# A nanobody series against GDP-mannose pyrophosphatase

Target, a bacterial GDP-mannose pyrophosphatase: MQNSDGHGDTVVLGAGRFIQLVRHGRWEWAERINASGAAALVPITDEGAIILIEQTRPPLGGPVIELPAGLVGDIPGQEDEDMALAAGRELVEETGYEAREVTFLARGPSSPGLSSECLALFLATGLRRVGPGGGVEHEDITVHEIALSEVDGWLRARAGAGVHIDVKVYAGLYFARQHLDAGGS

Starting nanobody (VHH): EVQLVESGGGLVQPGGSLTLSCAASGFTFSISPMAWYRQAPGKKRELVAGILLPRLKIYADSVKGRFTISRDNAKNSVYLQMNSLRAEDTAVYYCAALIKDPESGPYERYWGQGTLVTVSS

The two are predicted to dock like this:
């Protein structure tokens, strides 16, 4: 009979430079090396448009429409505020927009059956363009600015044309709309 | 070598004001998020204020309206203006920098040595 309490050591079954496969008892999952979390932003312009990014993702073999996002290392007890600062910098690098305010929306796992990654979602407002965006040297990021009133149709059209839509885009829209509606009440 | 050197701590009466400064070197200051943390005796270290660019600032609820964070990229310095000080603001204040590891990609936090602020009658 195997040990039923699960006290076996967590072991690394394989490691790349950025991701490792681990096992604890009967469970296997992916972990990021030296990063404990990710932060993604829903950037909304004063004119009511959302800023999305598009890039080719090798694991999917094609273009994916996503929220701007970045990685953060471990910071016990203060993760959301630290993630907001890191996310704000990644927004500038990926989209060229600087936010005046970054507001926490929600936190949850990215893919709990596959990985240990948790994601924090933030609303980014008071946007001002301060650079070209498009990512850094090895990134090829297309920036899309779409009116909130049109974005649902726009996403349907892109998905119908075979472009992957990261599900975090829909989660971000859900939480951002709730936040903006509550602020309007 | 990353260096963060805080100054400006001291003893101040309730309702008083104090300015903390942090001189930074050893990294690209202008693109790095900067922050002030504090740790009171028996408490966990907590974020007080953070700043990425002059416009993006974050404050703990307990200090909003009383504290102001700012940075001067020409002097590689970050500041914390503390007004309307209260006894519960007594703590060691730490300057922190979030610096992106060029090889691995995640931001890592670097700390100064801290400066003591005591608010007491």
């Amino acid at each position: 009979m195997q040990n039923s309490d699960g006290h076996g050591d967590t072991v690394v079954l394989g490691a790349g430079r950025f991701i490792q496969l681990v096992r604890h008892g009967r469970w296997e999952w992916a972990e990021r090396i030296n990063a404990s979390g990710a932060a993604a932003l829903v950037p909304i312009t004063d004119e009511g448009a959302i800023i999305l990014i598009e890039q080719t993702r090798p694991p999917l073999g094609g273009p994916v429409i996503e929220l701007p996002a970045g990685l953060v290392g471990d910071i016990p007890g203060q993760e959301d505020e630290d993630m907001a600062l890191a996310a704000g910098r990644e927004l500038v690098e990926e989209t060229g927009y600087e936010a005046r305010e970054v507001t926490f929306l929600a936190r949850g796992p990215s893919s709990p059956g596959l990985s240990s990654e948790c994601l924090a979602l933030f609303l980014a407002t008071g946007l001002r363009r301060v650079g070209p965006g498009g990512g850094v040297e090895h990134e090829d990021i297309t920036v899309h600015e779409i009116a909130l009133s049109e974005v649902d149709g726009w996403l349907r059209a892109r998905a119908g044309a075979g472009v992957h839509i990261d599900v975090k885009v829909y989660a971000g829209l859900y939480f951002a709309r709730q936040h903006l509606d509550a602020g309007g009440s | 070598e990353v260096q963060l050197v805080e100054s400006g701590g001291g003893l101040v009466q309730p309702g008083g004001s104090l300015t903390l400064s942090c001189a930074a070197s050893g990294f690209t200051f202008s693109i790095s998020p900067m922050a002030w943390y504090r740790q009171a005796p028996g408490k966990k270290r907590e974020l007080v204020a953070g700043i990425l660019l002059p416009r993006l600032k974050i404050y703990a609820d307990s200090v909003k309206g009383r504290f102001t964070i700012s940075r001067d990229n020409a002097k590689n310095s970050v500041y914390l203006q503390m007004n309307s000080l209260r006894a519960e603001d007594t703590a060691v204040y730490y300057c922190a920098a979030l610096i992106k590891d060029p090889e691995s990609g995640p931001y890592e936090r670097y700390w100064g040595q801290g400066t003591l602020v005591t608010v007491s009658s």

The site centred on a target helix carrying Glu81, Asp82, Leu85, Ala86, Arg89, Glu90 and Glu93. The binder's CDR2 loop reached toward the target strand bearing Glu98, and its CDR3 toward target Asn34, Leu71 and Gly73. Numbering is sequential along each chain and follows no antibody scheme.

All structures and binding effects described here were computed, and none was measured. Each design was compared with the baseline, the best sequence up to that point.

## 1. Y107T and E108Y

Predicted binding was greatly improved by Y107T with E108Y, and both entered the baseline. In CDR3, Tyr107 had hydrogen-bonded to target Glu90. The smaller threonine bonded to target Arg89 instead, and its backbone paired with target Leu71 as well as Gly73. Binder Glu108 had only grazed target Asn34, whereas Tyr108 bonded to that residue's backbone and rested on Gly73. The loop probably fitted better, but neither replacement could be credited alone.

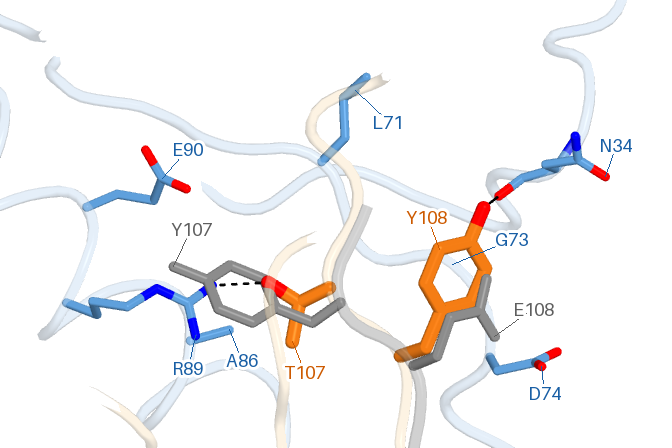
Y107T and E108Y near target Asn34, Leu71, Gly73 and Arg89, with old side chains gray, new ones orange and target residues blue. Here and below, any dashes link polar atoms that lie close in one sampled model; only those that persist from model to model count as bonds in the text.

## 2. E103M and R109N

With the CDR3 replacements E103M and R109N, computed binding went down. Position 103 made little contact in either form. Asn109, short and neutral, gave up the arginine's salt bridge to target Asp82, and binder Tyr37 also lost its hydrogen bond to that aspartate. Depriving one carboxylate of two partners was the likelier cause.

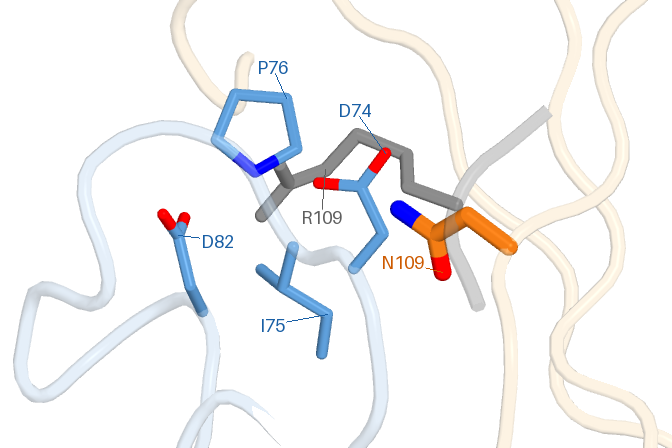
R109N near target Asp74, Ile75, Pro76 and Asp82.

## 3. P33Y

The CDR1 replacement P33Y was predicted to be severely damaging. The proline had lain against target Leu85, and the variant could not be placed reliably on the target. There may have been no room for an aromatic ring so near the helix.

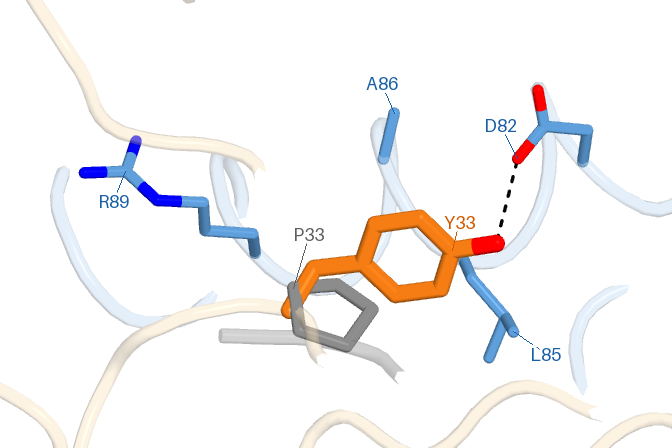
P33Y beside target Asp82, Leu85, Ala86 and Arg89.

## 4. S104Y

S104Y left predicted binding essentially unchanged and was not kept. The CDR3 serine had touched target Phe18, while the tyrosine reached target His138, apparently trading one peripheral contact for another.

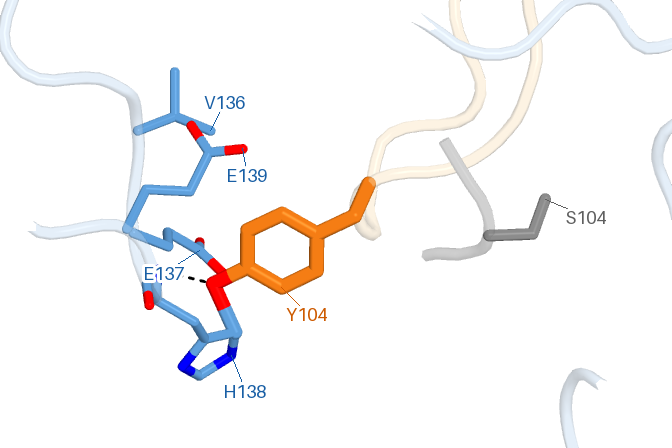
S104Y near target His138, with the old binder laid onto the new pose.

## 5. L53I, L98G and R109H

The design carrying L53I, L98G and R109H was expected to be a much weaker binder. In the baseline, binder Leu53 had rested on target Glu98, Leu98 on target Leu85, and Arg109 had paired with target Asp82. No dependable complex emerged for the variant. Losing both a hydrophobic side chain and a salt bridge from CDR3 was a plausible cause, though the three effects could not be separated.

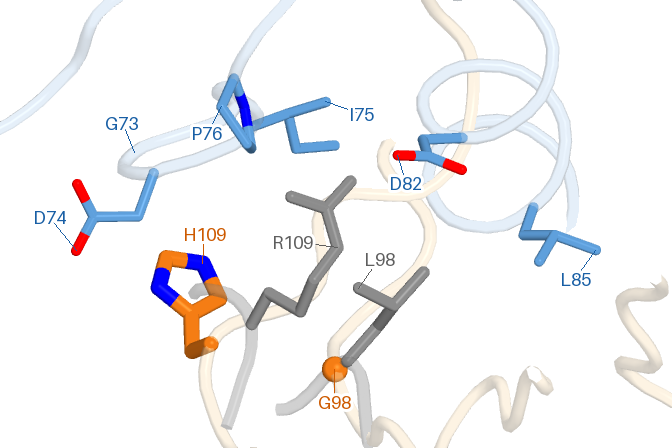
R109H and L98G near target Asp82 and Leu85, with the variant laid onto the earlier pose.

## 6. L53K, R55Q and I58L

Together, L53K, R55Q and I58L in CDR2 were predicted to be tolerated, without displacing the baseline. The salt bridge to target Glu98 passed from binder Arg55 to Lys53, and Gln55 hydrogen-bonded to the same glutamate. Removing Arg55 sacrificed packing against target Arg100 and Arg128 but also relieved a meeting of like charges, so the effects may have cancelled. Binder Leu58 preserved the contacts with target Glu81 and Leu85.

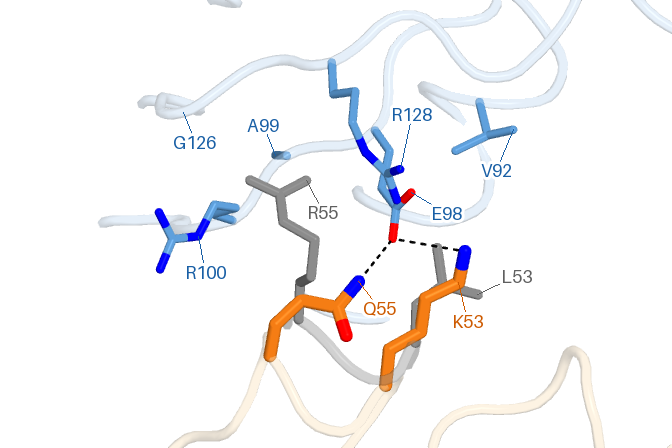
R55Q and L53K beside target Glu98, Arg100 and Arg128.

## 7. I58N

Predicted binding was reduced by I58N. The isoleucine had packed against target Glu81 and Leu85, while the asparagine kept the Leu85 contact and hydrogen-bonded to the Glu81 backbone. Since leucine had been accepted here, nonpolar surface seemed more valuable than a bond from an amide that is costly to desolvate.

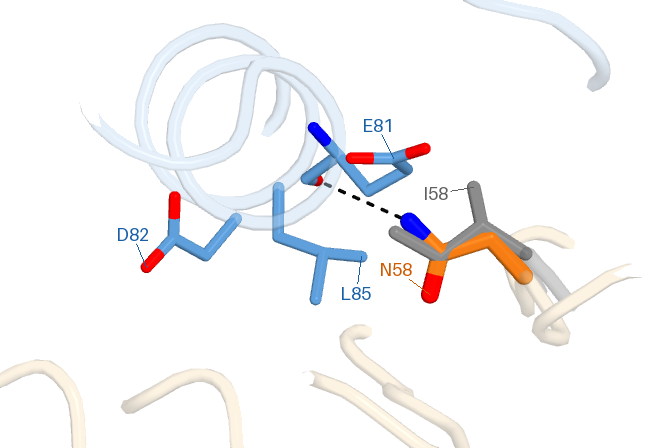
I58N beside target Glu81, Asp82 and Leu85.

## 8. P106G

Computed binding held steady with P106G, which was not adopted. The CDR3 proline had covered target Ala35, Leu71 and Val72, whereas glycine scarcely reached Leu71. The ring's packing therefore appeared dispensable.

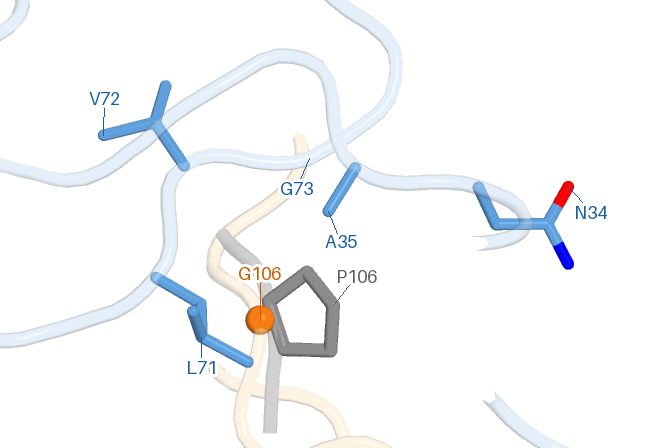
P106G beside target Ala35, Leu71 and Val72.

## 9. L53T

L53T was predicted to be advantageous and joined the baseline. Leucine had offered only hydrocarbon to target Glu98. Threonine stayed in contact and added a hydrogen bond, suggesting that a small polar side chain better suited this charged neighbour.

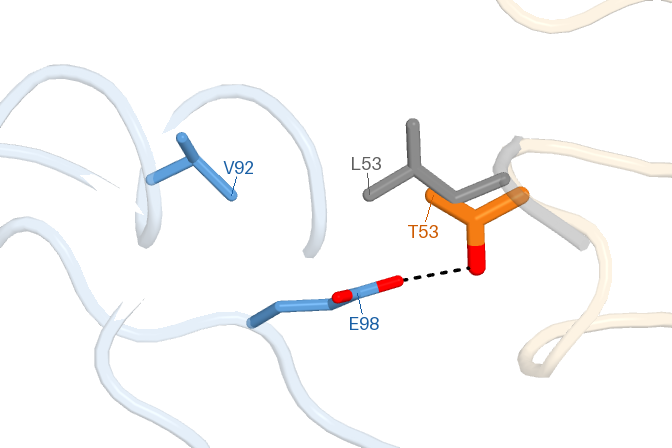
L53T beside target Val92 and Glu98.

## 10. K100Y, P106S and T107Y

Computed binding fell sharply with K100Y, P106S and T107Y. Binder Lys100 had formed salt bridges to target Glu90 and Glu93, and the neutral tyrosine hardly met Glu90. Binder Ser106 bonded to the backbone of target Asn34, and Tyr107 exchanged a hydrogen bond to target Arg89 for one to Glu90. The lost charge pairs and the renewed bulk at 107 could both have contributed.

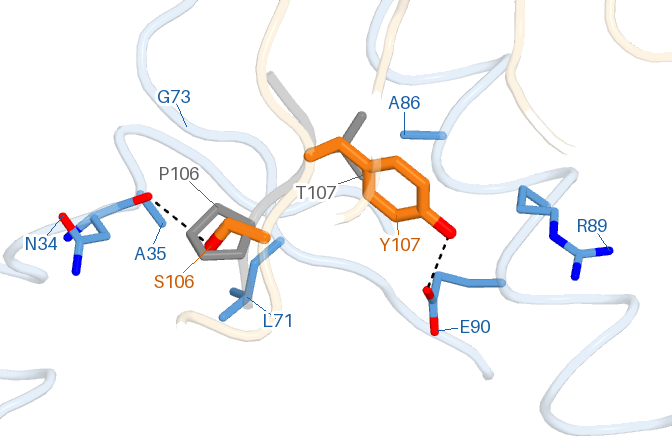
T107Y and P106S near target Asn34, Leu71, Arg89 and Glu90.

## 11. G50M, I51Y and Y108L

Combining G50M, I51Y and Y108L greatly reduced predicted binding, and no trustworthy placement was found. Leucine lacked the ring and hydroxyl of binder Tyr108, which had engaged target Asn34 and Gly73. In CDR2, Gly50 and Ile51 had only skirted target Leu85, and enlarging them may have crowded the interface or disturbed the fold.

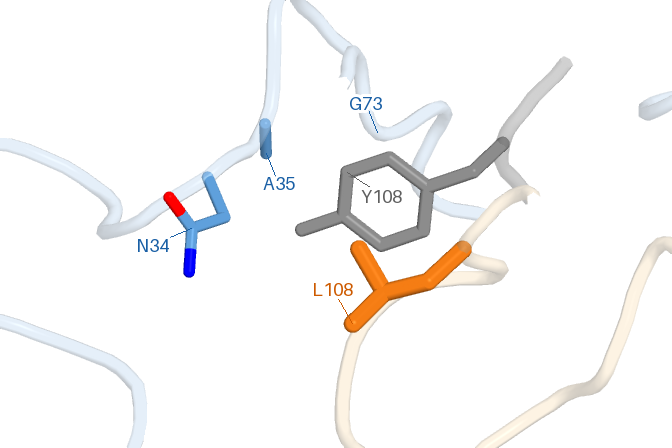
Y108L beside target Asn34, Ala35 and Gly73.

## 12. T107I

T107I was expected to give a stronger binder and was carried forward. Isoleucine, β-branched like threonine, retained the backbone bonds to target Leu71 and Gly73 and the contact with Ala86. It lost the hydrogen bond to target Arg89 but packed against Glu90. The added nonpolar contact apparently outweighed that loss, and also the loss of hydrogen bonds from binder Thr53 and Leu98.

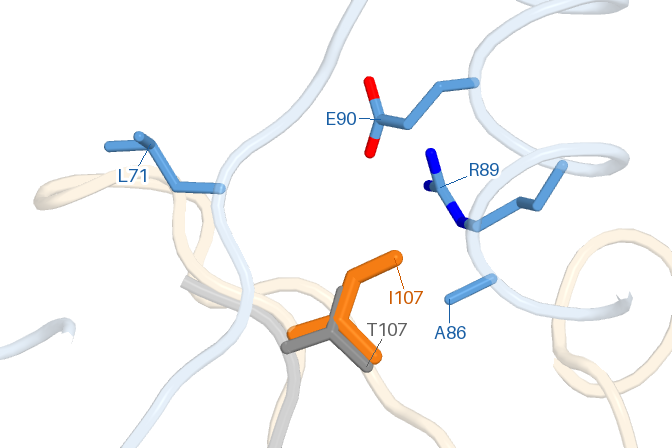
T107I among target Leu71, Ala86, Arg89 and Glu90.

## 13. I51Q and L98Q

Predicted binding was about the same with I51Q and L98Q, so the baseline stood. Position 51 remained marginal to the interface. Binder Leu98 had leaned on target Asp82, while Gln98 hydrogen-bonded to its side chain and to the backbones of Asp82 and Ala86. These bonds perhaps only repaid the cost of taking the amide out of water.

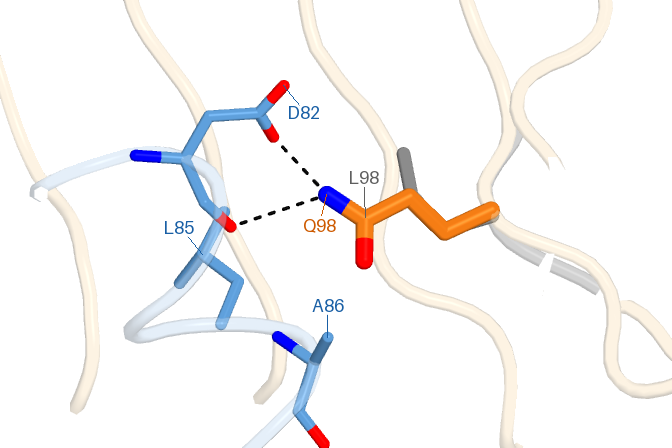
L98Q beside target Asp82, Leu85 and Ala86.

## 14. I31V, S104I and P106A

Computed binding went up with I31V, S104I and P106A, and all three were retained. In CDR1, Val31 made a backbone hydrogen bond to target Arg89, which isoleucine had merely brushed. In CDR3, position 104 moved from target Phe18 to Asn34, and Ala106 kept the proline's contact with target Leu71 but not Ala35. The gain could not be assigned to any one replacement.

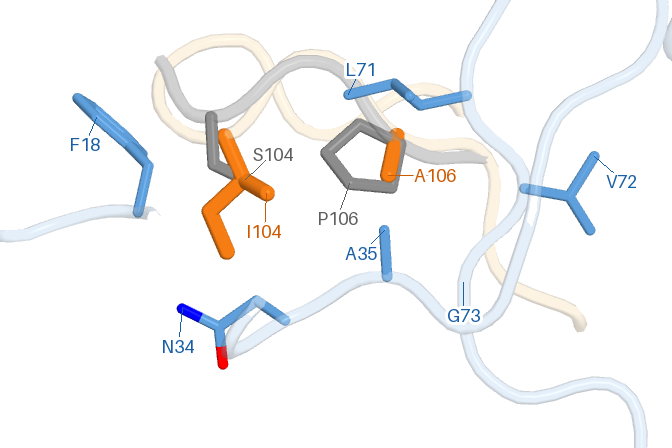
P106A and S104I near target Phe18, Asn34, Ala35 and Leu71.

## 15. E103W

E103W was predicted to be tolerated but was not kept. Binder Glu103 had by now formed a salt bridge to target Arg17, whereas tryptophan only skimmed Arg17 and Phe18. This outlying charge pair seemed to contribute little.

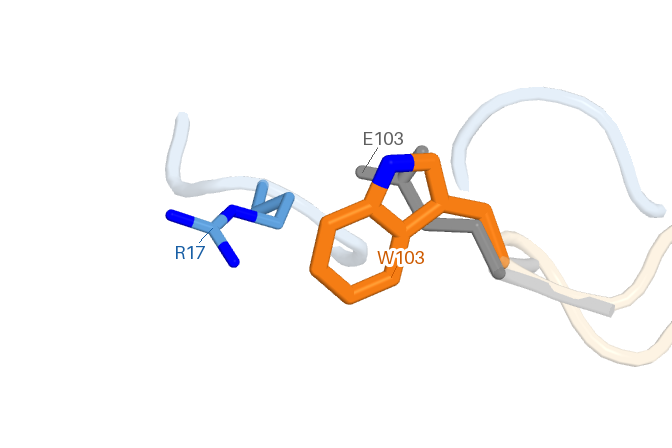
E103W beside target Arg17.

## 16. K100Y, A106S and I107Y

A far weaker binder was expected from K100Y, A106S and I107Y. As in design 10, the lysine's salt bridges to target Glu90 and Glu93 disappeared. New hydrogen bonds from binder Ser106 to target Asn34, and from Tyr107 to target Glu90, evidently did not compensate. The two tyrosines again came together, leaving their separate costs unknown.

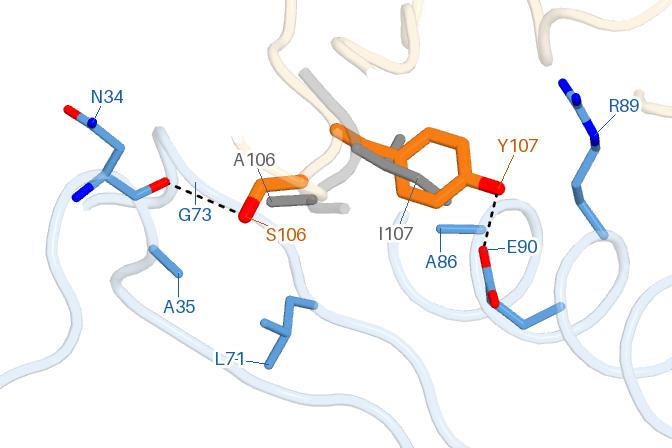
I107Y and A106S near target Asn34, Leu71, Arg89 and Glu90.

## 17. V31E

V31E made no appreciable difference to computed binding, and valine stayed. The glutamate preserved the backbone bond to target Arg89 and added a salt bridge to it. Competition from water may have left that charge pair with little net value.

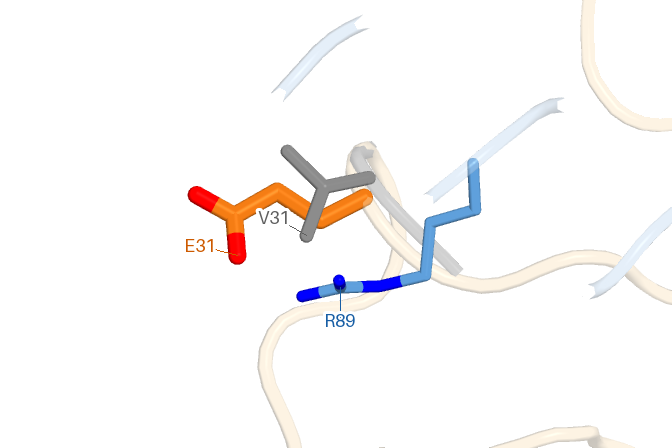
V31E beside target Arg89.

## 18. I104V, A106G and Y108P

The combination of I104V, A106G and Y108P was predicted to be damaging. Binder Val104 still touched target Asn34, but Gly106 nearly lost target Leu71, and Pro108 kept neither of the tyrosine's contacts with target Asn34 and Gly73. Because glycine at 106 had been tolerated earlier, Y108P was the likeliest cause.

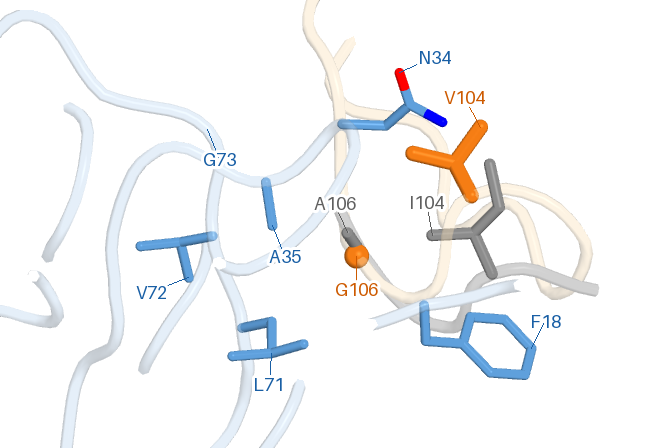
A106G and I104V near target Phe18, Asn34 and Leu71.

## The resulting nanobody

Design 14 was the best overall, with predicted binding greatly improved over the start. It carried I31V, L53T, S104I, P106A, Y107I and E108Y, and its interface was modelled with confidence.

Final sequence: EVQLVESGGGLVQPGGSLTLSCAASGFTFSVSPMAWYRQAPGKKRELVAGILTPRLKIYADSVKGRFTISRDNAKNSVYLQMNSLRAEDTAVYYCAALIKDPEIGAIYRYWGQGTLVTVSS

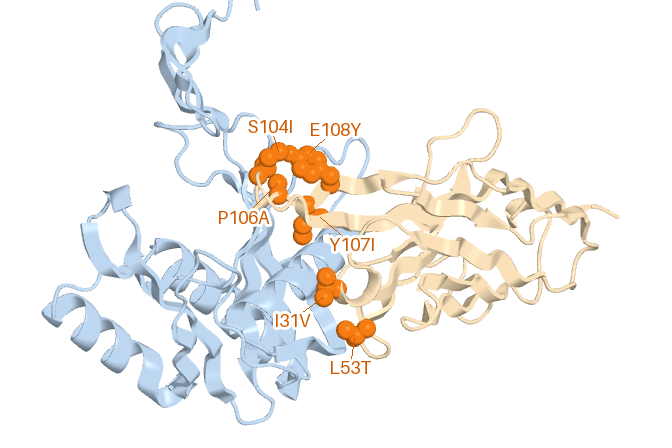
The whole final complex, with the target pale blue, the binder pale orange and side chains that differ from the start as orange spheres.

## What the predictions favored

The predictions favored a CDR3 that paired its backbone with target Leu71 and Gly73 while presenting positive charges to the helix. Isoleucine served best at binder position 107, alongside Tyr108 against target Asn34. Binder Lys100 met target Glu90 and Glu93, and Arg109 met target Asp82, although the evidence for positions 100, 108 and 109 came only from combined replacements. Elsewhere on the binder, the preference was for a compact proline at 33, a small polar threonine at 53 and an aliphatic side chain at 58.

The changes to avoid were tyrosine at 33, asparagine at 58, and combinations that removed Lys100, Tyr108 or Arg109, returned tyrosine to 107 or enlarged positions 50 and 51 together. Binder positions 31, 103, 104 and 106 accepted varied side chains, and an extra hydrogen bond or salt bridge did not reliably raise predicted binding.